Target, an ACT domain-containing protein from unclassified Chloroflexota (residues unprefixed): MYSEEARYEIHLKGHLDERWAARFEGMSINNNLDPQGFPITVLSGVVADQAALHGVLIKIRDIGIPVISINRIGSK

Starting antibody Fv (heavy chain H:, light chain L:, each numbered sequentially): VH: EVQLEESGGGLVTPGGSLRLSCAASGYTFSSYDMSWVRQTPEKRLEWVAFIMSNSNYKSYPDTVKGRFTISRDDAKNTLYLQMSSLQSEDTAMYYCTRHFFGHLEYWGRGTTLTVSS VL: QAVVTQESALTTSPGETVTLTCRSSTGLDDEDVDYNWVQEKPDHLFTGLIGATNIRAAGVPVRFSGSLIGGKAALTITGAQTEDEAIYFCALDYKVRWVFGGGTKLTVL

Predicted complex (target, then binder):
């Protein structure tokens, strides 16, 4: 059974600030480093369906921040 | 308005210790990475400490590593710099800074540390 | 052991375009480093202008722009104003570590 609802973890280049954080309501936003020591932002949370996922990605595009990875974390 | 106000500077003898504080207001302090930067009497700027939001990571240049410790208290909106084993080369005006995309965006007015016998 | 080099002084006139440069001798890949620009005005008034090589900080006038030209970071002021007279510092940013240049004194006459 494949559910459209799933938890996602999205890695972005650099660190976000509060001016952009409000655009990602319902998602956790954490500053972190990648394994090589470069700054990244980790967005994580439950996304209702593919349309909602693309909505998140459009917001990221509008900010102009490079996406490093998008990972779907088990839907069970 | 974003405001950063440093305090705790003063005169210290070599080998001494001192803690600087930076009171922050006008923004959600816990959401931002912060640094300390100093300006020497020769007018050179030197970055001396970095702390991520949520205190997940700290970094220091080799010149102060092991002697300086950056910390933050998000409940009090305050950044700290604990300095020990101070030497004359540590004499400077110390600024706290708020980061944006790694950029040192907002700066305080600074607090002066003088290390002299 | 990064060394960041800037012009010591430049002179321009109101309305002119001036470019300040910032060179590092790091041996690091250009794609792995970013440059920042900070303005110092009297009495120790520091303001961040540019981060991530080309991103203007909030509230910074559009006449300020950052770029990478021929392996050097550049701060360009298009249509300089008298209030732009200041000292401009460049900082190399690599893996959340910063190295500052010596600063450029810009005079606007």
């Amino acid at each position: 059974m494949y559910s459209e609802e799933a938890r996602y973890e999205i890695h972005l280049k650099g660190h976000l600030d509060e001016r952009w954080a409000a655009r990602f309501e319902g998602m956790s936003i954490n500053n972190n480093l990648d394994p090589q020591g470069f700054p990244i932002t980790v967005l994580s949370g439950v996304v209702a369906d593919q349309a909602a996922l693309h909505g998140v990605l459009i917001k990221i595009r509008d900010i102009g921040i490079p996406v490093i990875s998008i990972n779907r974390i088990g839907s069970k | 308005e974003v405001q950063l106000e440093e305090s705790g500077g003063g005169l210290v003898t070599p080998g001494g210790s001192l803690r600087l504080s930076c009171a922050a207001s006008g923004y959600t302090f816990s959401s931002y990475d912060m640094s300390w930067v100093r300006q020497t009497p020769e007018k050179r700027l030197e970055w001396v400490a970095f702390i991520m939001s949520n205190s997940n990571y700290k970094s220091y240049p080799d010149t102060v590593k092991g002697r300086f410790t950056i910390s933050r208290d998000d409940a009090k909106n305050t950044l700290y710099l604990q300095m020990s084993s101070l030497q004359s080369e540590d004499t400077a005006m110390y600024y706290c800074t708020r980061h944006f995309f790694g950029h040192l965006e907002y700066w305080g007015r600074g607090t002066t540390l003088t290390v002299s016998s | 052991q990064a060394v960041v080099t800037q012009e010591s002084a430049l002179t321009t006139s109101p309305g002119e375009t001036v470019t300040l440069t910032c060179r590092s001798s790091t041996g690091l890949d250009d794609e792995d480093v970013d440059y920042n620009w900070v303005q110092e005005k009297p009495d120790h008034l520091f303001t961040g202008l540019i981060g991530a090589t080309n991103i203007r900080a909030a509230g910074v006038p559009v006449r300020f722009s950052g770029s990478l030209i021929g392996g050097k970071a550049a701060l360009t002021i298009t249509g300089a104003q008298t209030e732009d007279e200041a000292i401009y510092f460049c900082a190399l940013d690599y893996k959340v570590r910063w190295v500052f240049g010596g600063g450029t004194k810009l005079t606007v006459l």

All structures and outcomes here are computed predictions, and real binding may differ.

## Round 1

Problem: The parent sequence, meaning the best design so far, receives H:Y27F, H:Y57M, H:F100V and L:K95V. H:Y27 grazes E18, H:Y57 touches L33, H:F100 meets D17 and R19, and L:K95 lies along Q36, G37 and F38. Is the variant predicted to bind worse?

Solution: Yes, it is worse. It has no reliable pose, and no single mutation can be blamed.

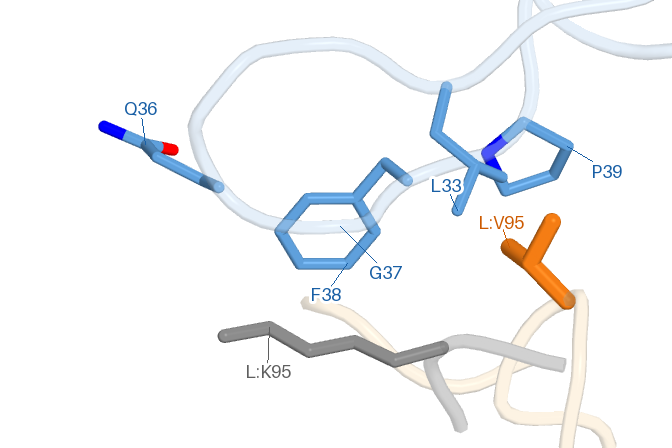
L:K95V overlaid on the parent's pose near L33 and Q36–P39, with the old side chain gray, the new orange and target residues blue. In every panel, a dashed line is a polar contact in that particular model; some don't hold up in repeat predictions, and the text doesn't count them.

## Round 2

Problem: L:K95L alone replaces a lysine that also hydrogen-bonds to the Q36 backbone. Would the variant be expected to outcompete the parent sequence?

Solution: No, plausibly it would lose. Its placement is uncertain, perhaps because leucine's side chain cannot donate that bond.

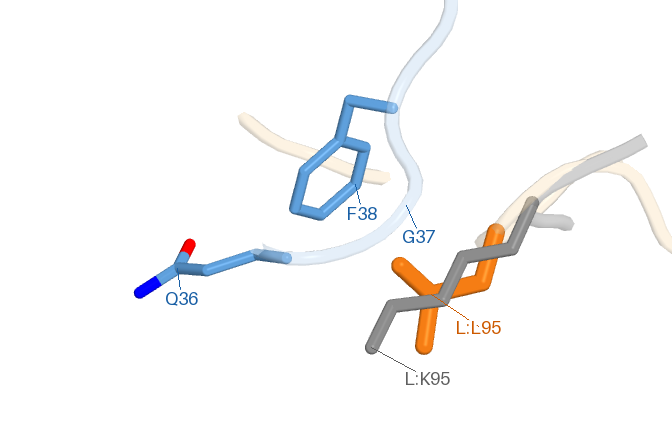
L:K95L beside Q36, G37 and F38.

## Round 3

Problem: H:Y57L, H:F100R and L:K95R revisit positions facing L33, D17/R19 and Q36–F38, while L:V96I enlarges a valine touching L33 and P39. What happens to predicted affinity?

Solution: It falls, and no dependable pose emerges. Keeping a positive charge at L:95 does not rescue this combination.

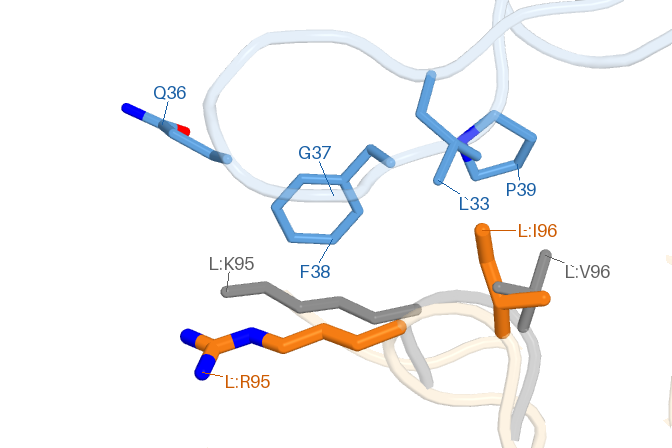
L:K95R and L:V96I overlaid on the parent's pose near L33 and Q36–P39.

## Round 4

Problem: H:S53H replaces a serine hydrogen-bonded to N31. Is the variant predicted to bind more tightly?

Solution: No, modelled binding is weaker and the pose unresolved. A ring may be too bulky where a small hydroxyl fits.

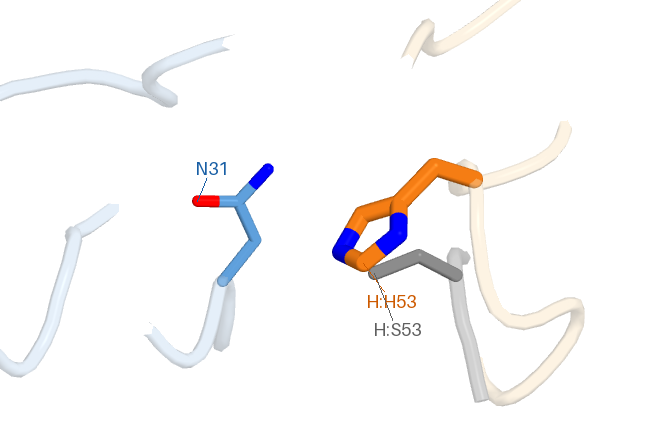
H:S53H beside N31.

## Round 5

Problem: H:Y32K, H:D33E, L:D32S and L:V96I come together. H:Y32 touches D17 and E18, H:D33 hydrogen-bonds to H15 and N31, L:D32 meets F38, and L:V96 contacts L33 and P39. Is predicted binding worse?

Solution: Yes. Lysine might seem suited to the acidic D17 and E18, but without a trustworthy pose or single mutants, the cause stays unclear.

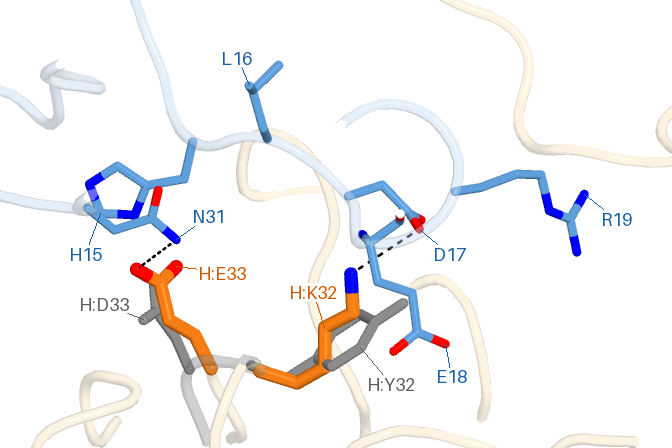
H:Y32K and H:D33E near H15–R19 and N31.

## Round 6

Problem: H:M52N changes a methionine nestled against H15, N31, N32 and L33. Would the variant be expected to outcompete the parent sequence?

Solution: No, it would plausibly lose. The complex is poorly defined, and a short polar amide probably covers the hydrophobic L33 badly.

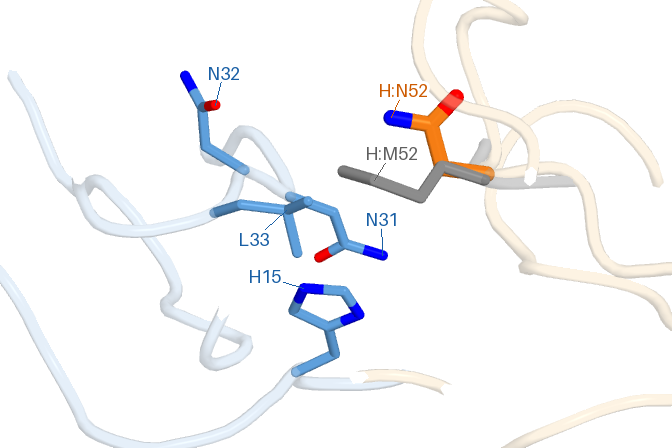
H:M52N overlaid on the parent's pose near H15 and N31–L33.

## Round 7

Problem: L:K95S puts a small hydroxyl in place of the lysine along Q36–F38. What does it do to predicted affinity?

Solution: It lowers it, leaving no convincing pose. Since leucine also fares worse, this parent seems to need both lysine's reach and its polar tip.

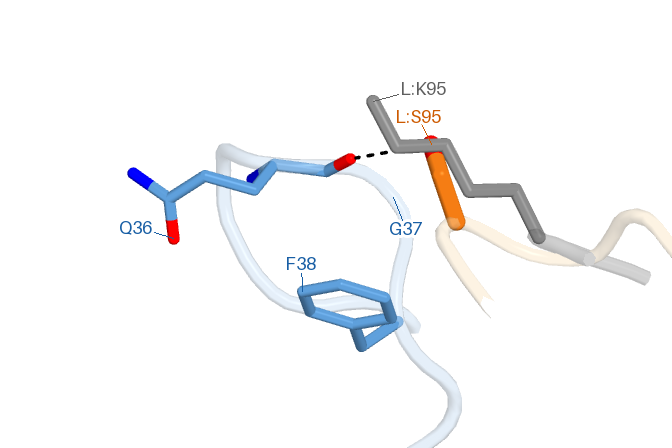
L:K95S beside Q36, G37 and F38.

## Round 8

Problem: H:S31W, H:M52L, H:F101N and H:G102I are combined. H:S31 skims L16 and N31, H:M52 contacts H15 and N31–L33, H:F101 touches I65, and H:G102 has no steady partner. Is the variant predicted to bind more tightly?

Solution: Yes, far more tightly in the model, and it becomes the parent sequence. The pose shifts. H:W31 hydrogen-bonds to the L16 backbone and spreads across D17, E18, A21 and I29. H:L52 keeps L33, H:N101 meets G14 and bonds to the H15 backbone, and H:I102 reaches P39.

Elsewhere, H:Y32 loses D17 but gains a bond to E18, H:F100 gains H15 and L16, and H:D33 loses its bonds to H15 and N31. Added nonpolar burial and backbone bonding probably outweigh the losses, though the credit belongs to the set.

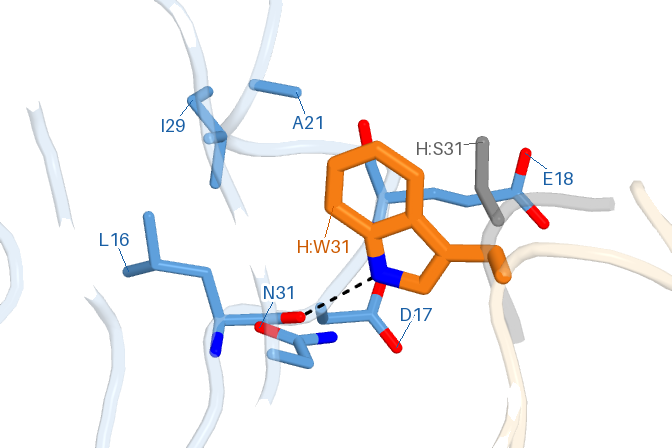
H:S31W near L16, D17, E18, A21, I29 and N31.

## Round 9

Problem: H:D33F, H:I102W, L:D32Y and L:K95T are tried together. H:D33 and L:K95 now only brush H15 and Q36, respectively, while H:I102 touches P39 and L:D32 touches F38. Is predicted binding worse?

Solution: Yes, far worse, with no credible pose. The added aromatic rings may crowd the interface.

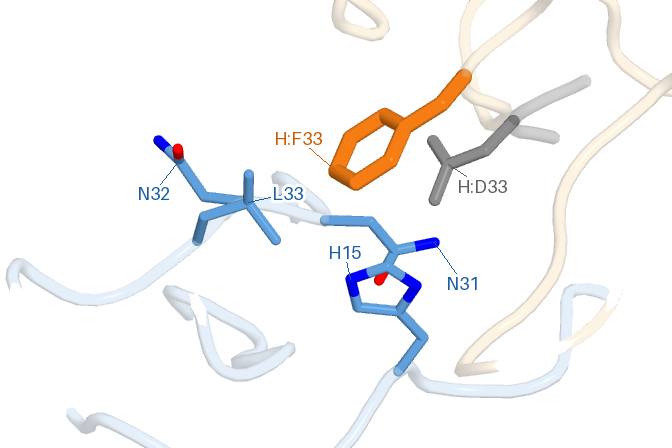
H:D33F near H15 and N31–L33.

## Round 10

Problem: H:D33Y alone replaces the aspartate that grazes H15. Would the variant be expected to outcompete the parent sequence?

Solution: No, it would plausibly lose by a wide margin. Its position on the target is uncertain. Glutamate and phenylalanine also appear here in losing variants, suggesting little room beyond aspartate.

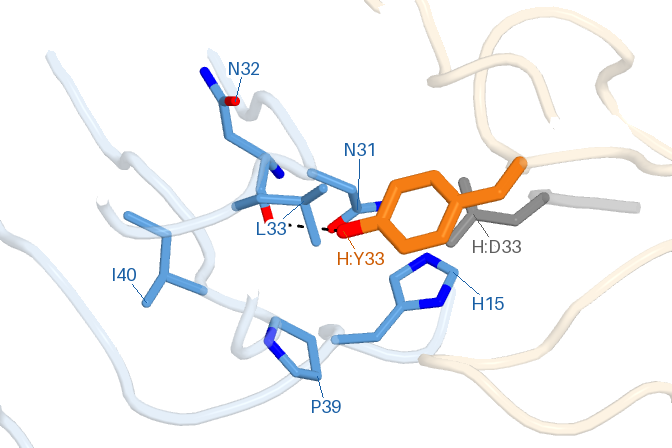
H:D33Y near H15, N31–L33, P39 and I40.

## Round 11

Problem: H:L104F changes a CDR-H3 leucine with no lasting target contact. What does it do to predicted affinity?

Solution: It raises it, and the variant becomes the parent sequence. H:F104 makes no steady contact either, but H:N54 gains a hydrogen bond to N30 and H:N101 settles against H15. The effect seems indirect, perhaps through support of the loop.

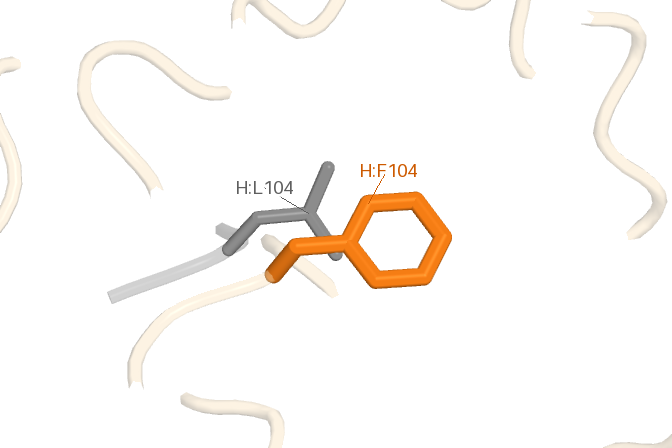
H:L104F, with no target residue close enough to draw.

## Round 12

Problem: H:S53N replaces a serine now at the fringe of N31. Is the variant predicted to bind more tightly?

Solution: No, modelled binding is weaker. Asparagine likewise just grazes N31, so contacts do not explain the loss. As with histidine, size may matter.

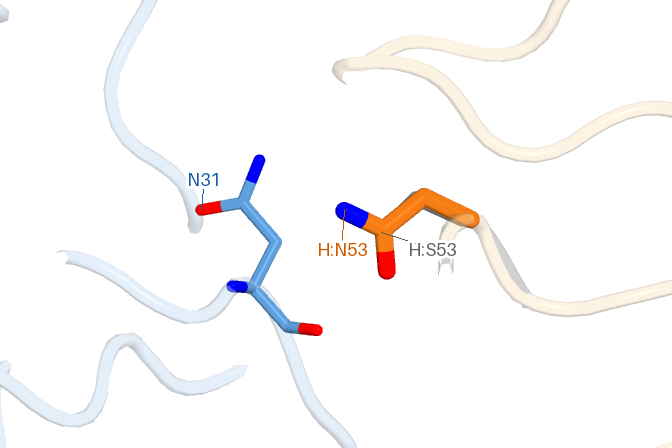
H:S53N beside N31.

## Round 13

Problem: L:D34E lengthens an aspartate that brushes F38. Is predicted binding worse?

Solution: No, it is about equivalent, and the parent sequence stays. L:E34 rests against F38, and L:D32 gains contacts with Q36 and F38. Extra contact along this edge apparently adds little.

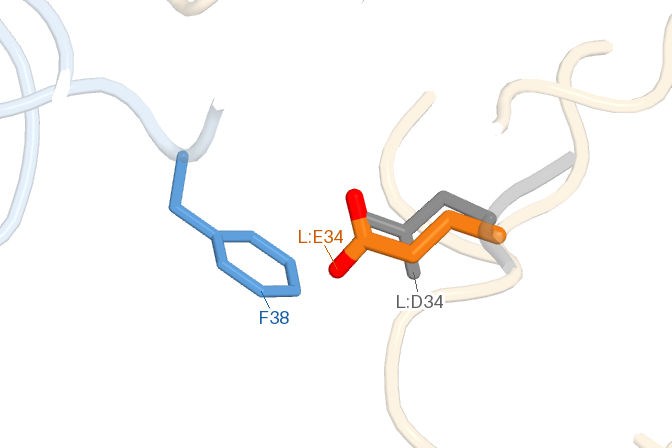
L:D34E beside F38.

## Round 14

Problem: H:L52M restores methionine where leucine touches N32 and L33. Would the variant be expected to outcompete the parent sequence?

Solution: No, plausibly it would lose badly. Methionine adds H15, which also gains contact with H:I102 and a bond to H:D33, while H:Y32 regains D17. However, the H:W31–L16 and H:N54–N30 hydrogen bonds vanish, as does the H:F100–H15 contact. The longer side chain probably disturbs an arrangement that leucine permits.

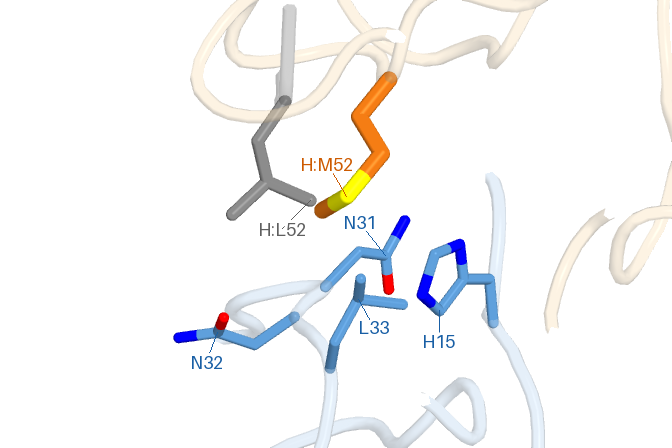
H:L52M near H15 and N31–L33.

## Round 15

Problem: H:W31S, H:L52M, H:S53N and L:D34E are combined. H:W31 spans L16–E18, A21 and I29, H:L52 touches N32 and L33, H:S53 grazes N31, and L:D34 grazes F38. What happens to predicted affinity?

Solution: It drops sharply, and the pose shifts. H:S31 keeps only E18, while H:F100 loses H15 and L16 and L:V96 loses L33. H:M52 spreads to H15 and N31, H:N53 bonds to N31, H:D33 regains its original bonds, and L:E34 forms a salt bridge with K13. These gains apparently cannot offset the lost packing. Since H:L52M is very costly alone, tryptophan's share remains unknown.

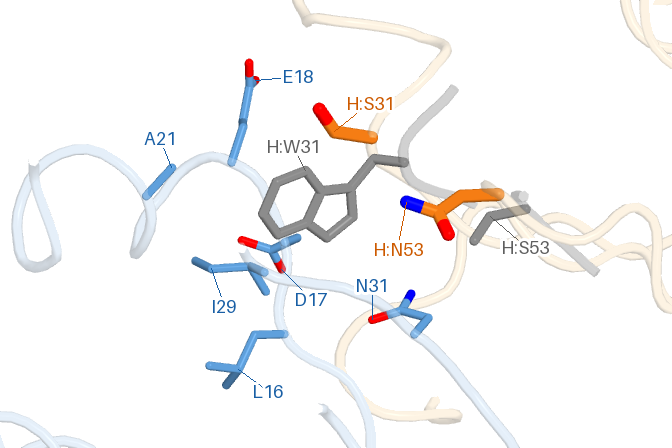
H:W31S and H:S53N near L16, D17, E18, A21, I29 and N31.

## What the predictions favor

The best design comes from round 11 and carries H:S31W, H:M52L, H:F101N, H:G102I and H:L104F. It is predicted to bind far better than the start, with moderate confidence in its interface.

Final sequence: VH: EVQLEESGGGLVTPGGSLRLSCAASGYTFSWYDMSWVRQTPEKRLEWVAFILSNSNYKSYPDTVKGRFTISRDDAKNTLYLQMSSLQSEDTAMYYCTRHFNIHFEYWGRGTTLTVSS VL: QAVVTQESALTTSPGETVTLTCRSSTGLDDEDVDYNWVQEKPDHLFTGLIGATNIRAAGVPVRFSGSLIGGKAALTITGAQTEDEAIYFCALDYKVRWVFGGGTKLTVL

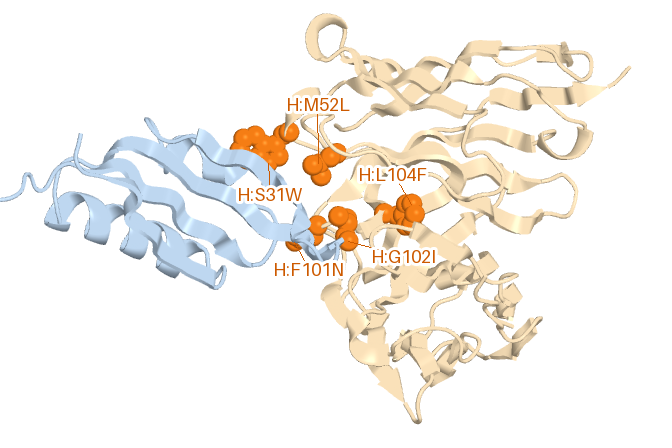
The final complex, with the target pale blue, the binder pale orange and side chains that differ from the start as orange spheres.

The predictions favor a binder that grips the target's H15–E18 stretch. Aromatic H:W31, H:Y32 and H:F100 cover it, H:W31 and the small polar H:N101 bond to its backbone, and H:T28 and H:Y32 bond to E18. Nearby, H:L52, H:Y57 and L:V96 give L33 hydrophobic company, H:I102 covers P39, and H:N54 bonds to N30. Single mutations support leucine at H:52 and phenylalanine at H:104, while H:W31, H:N101 and H:I102 are supported only as part of a group.

The predictions discourage aromatic bulk at H:33, enlarging H:S53, and asparagine or, in the improved design, methionine at H:52. L:K95 is best kept, though the clearest evidence comes from the starting pose. Added contacts, whether near F38 or around N31, are no gain in themselves, especially when the hold on H15 and L16 slips.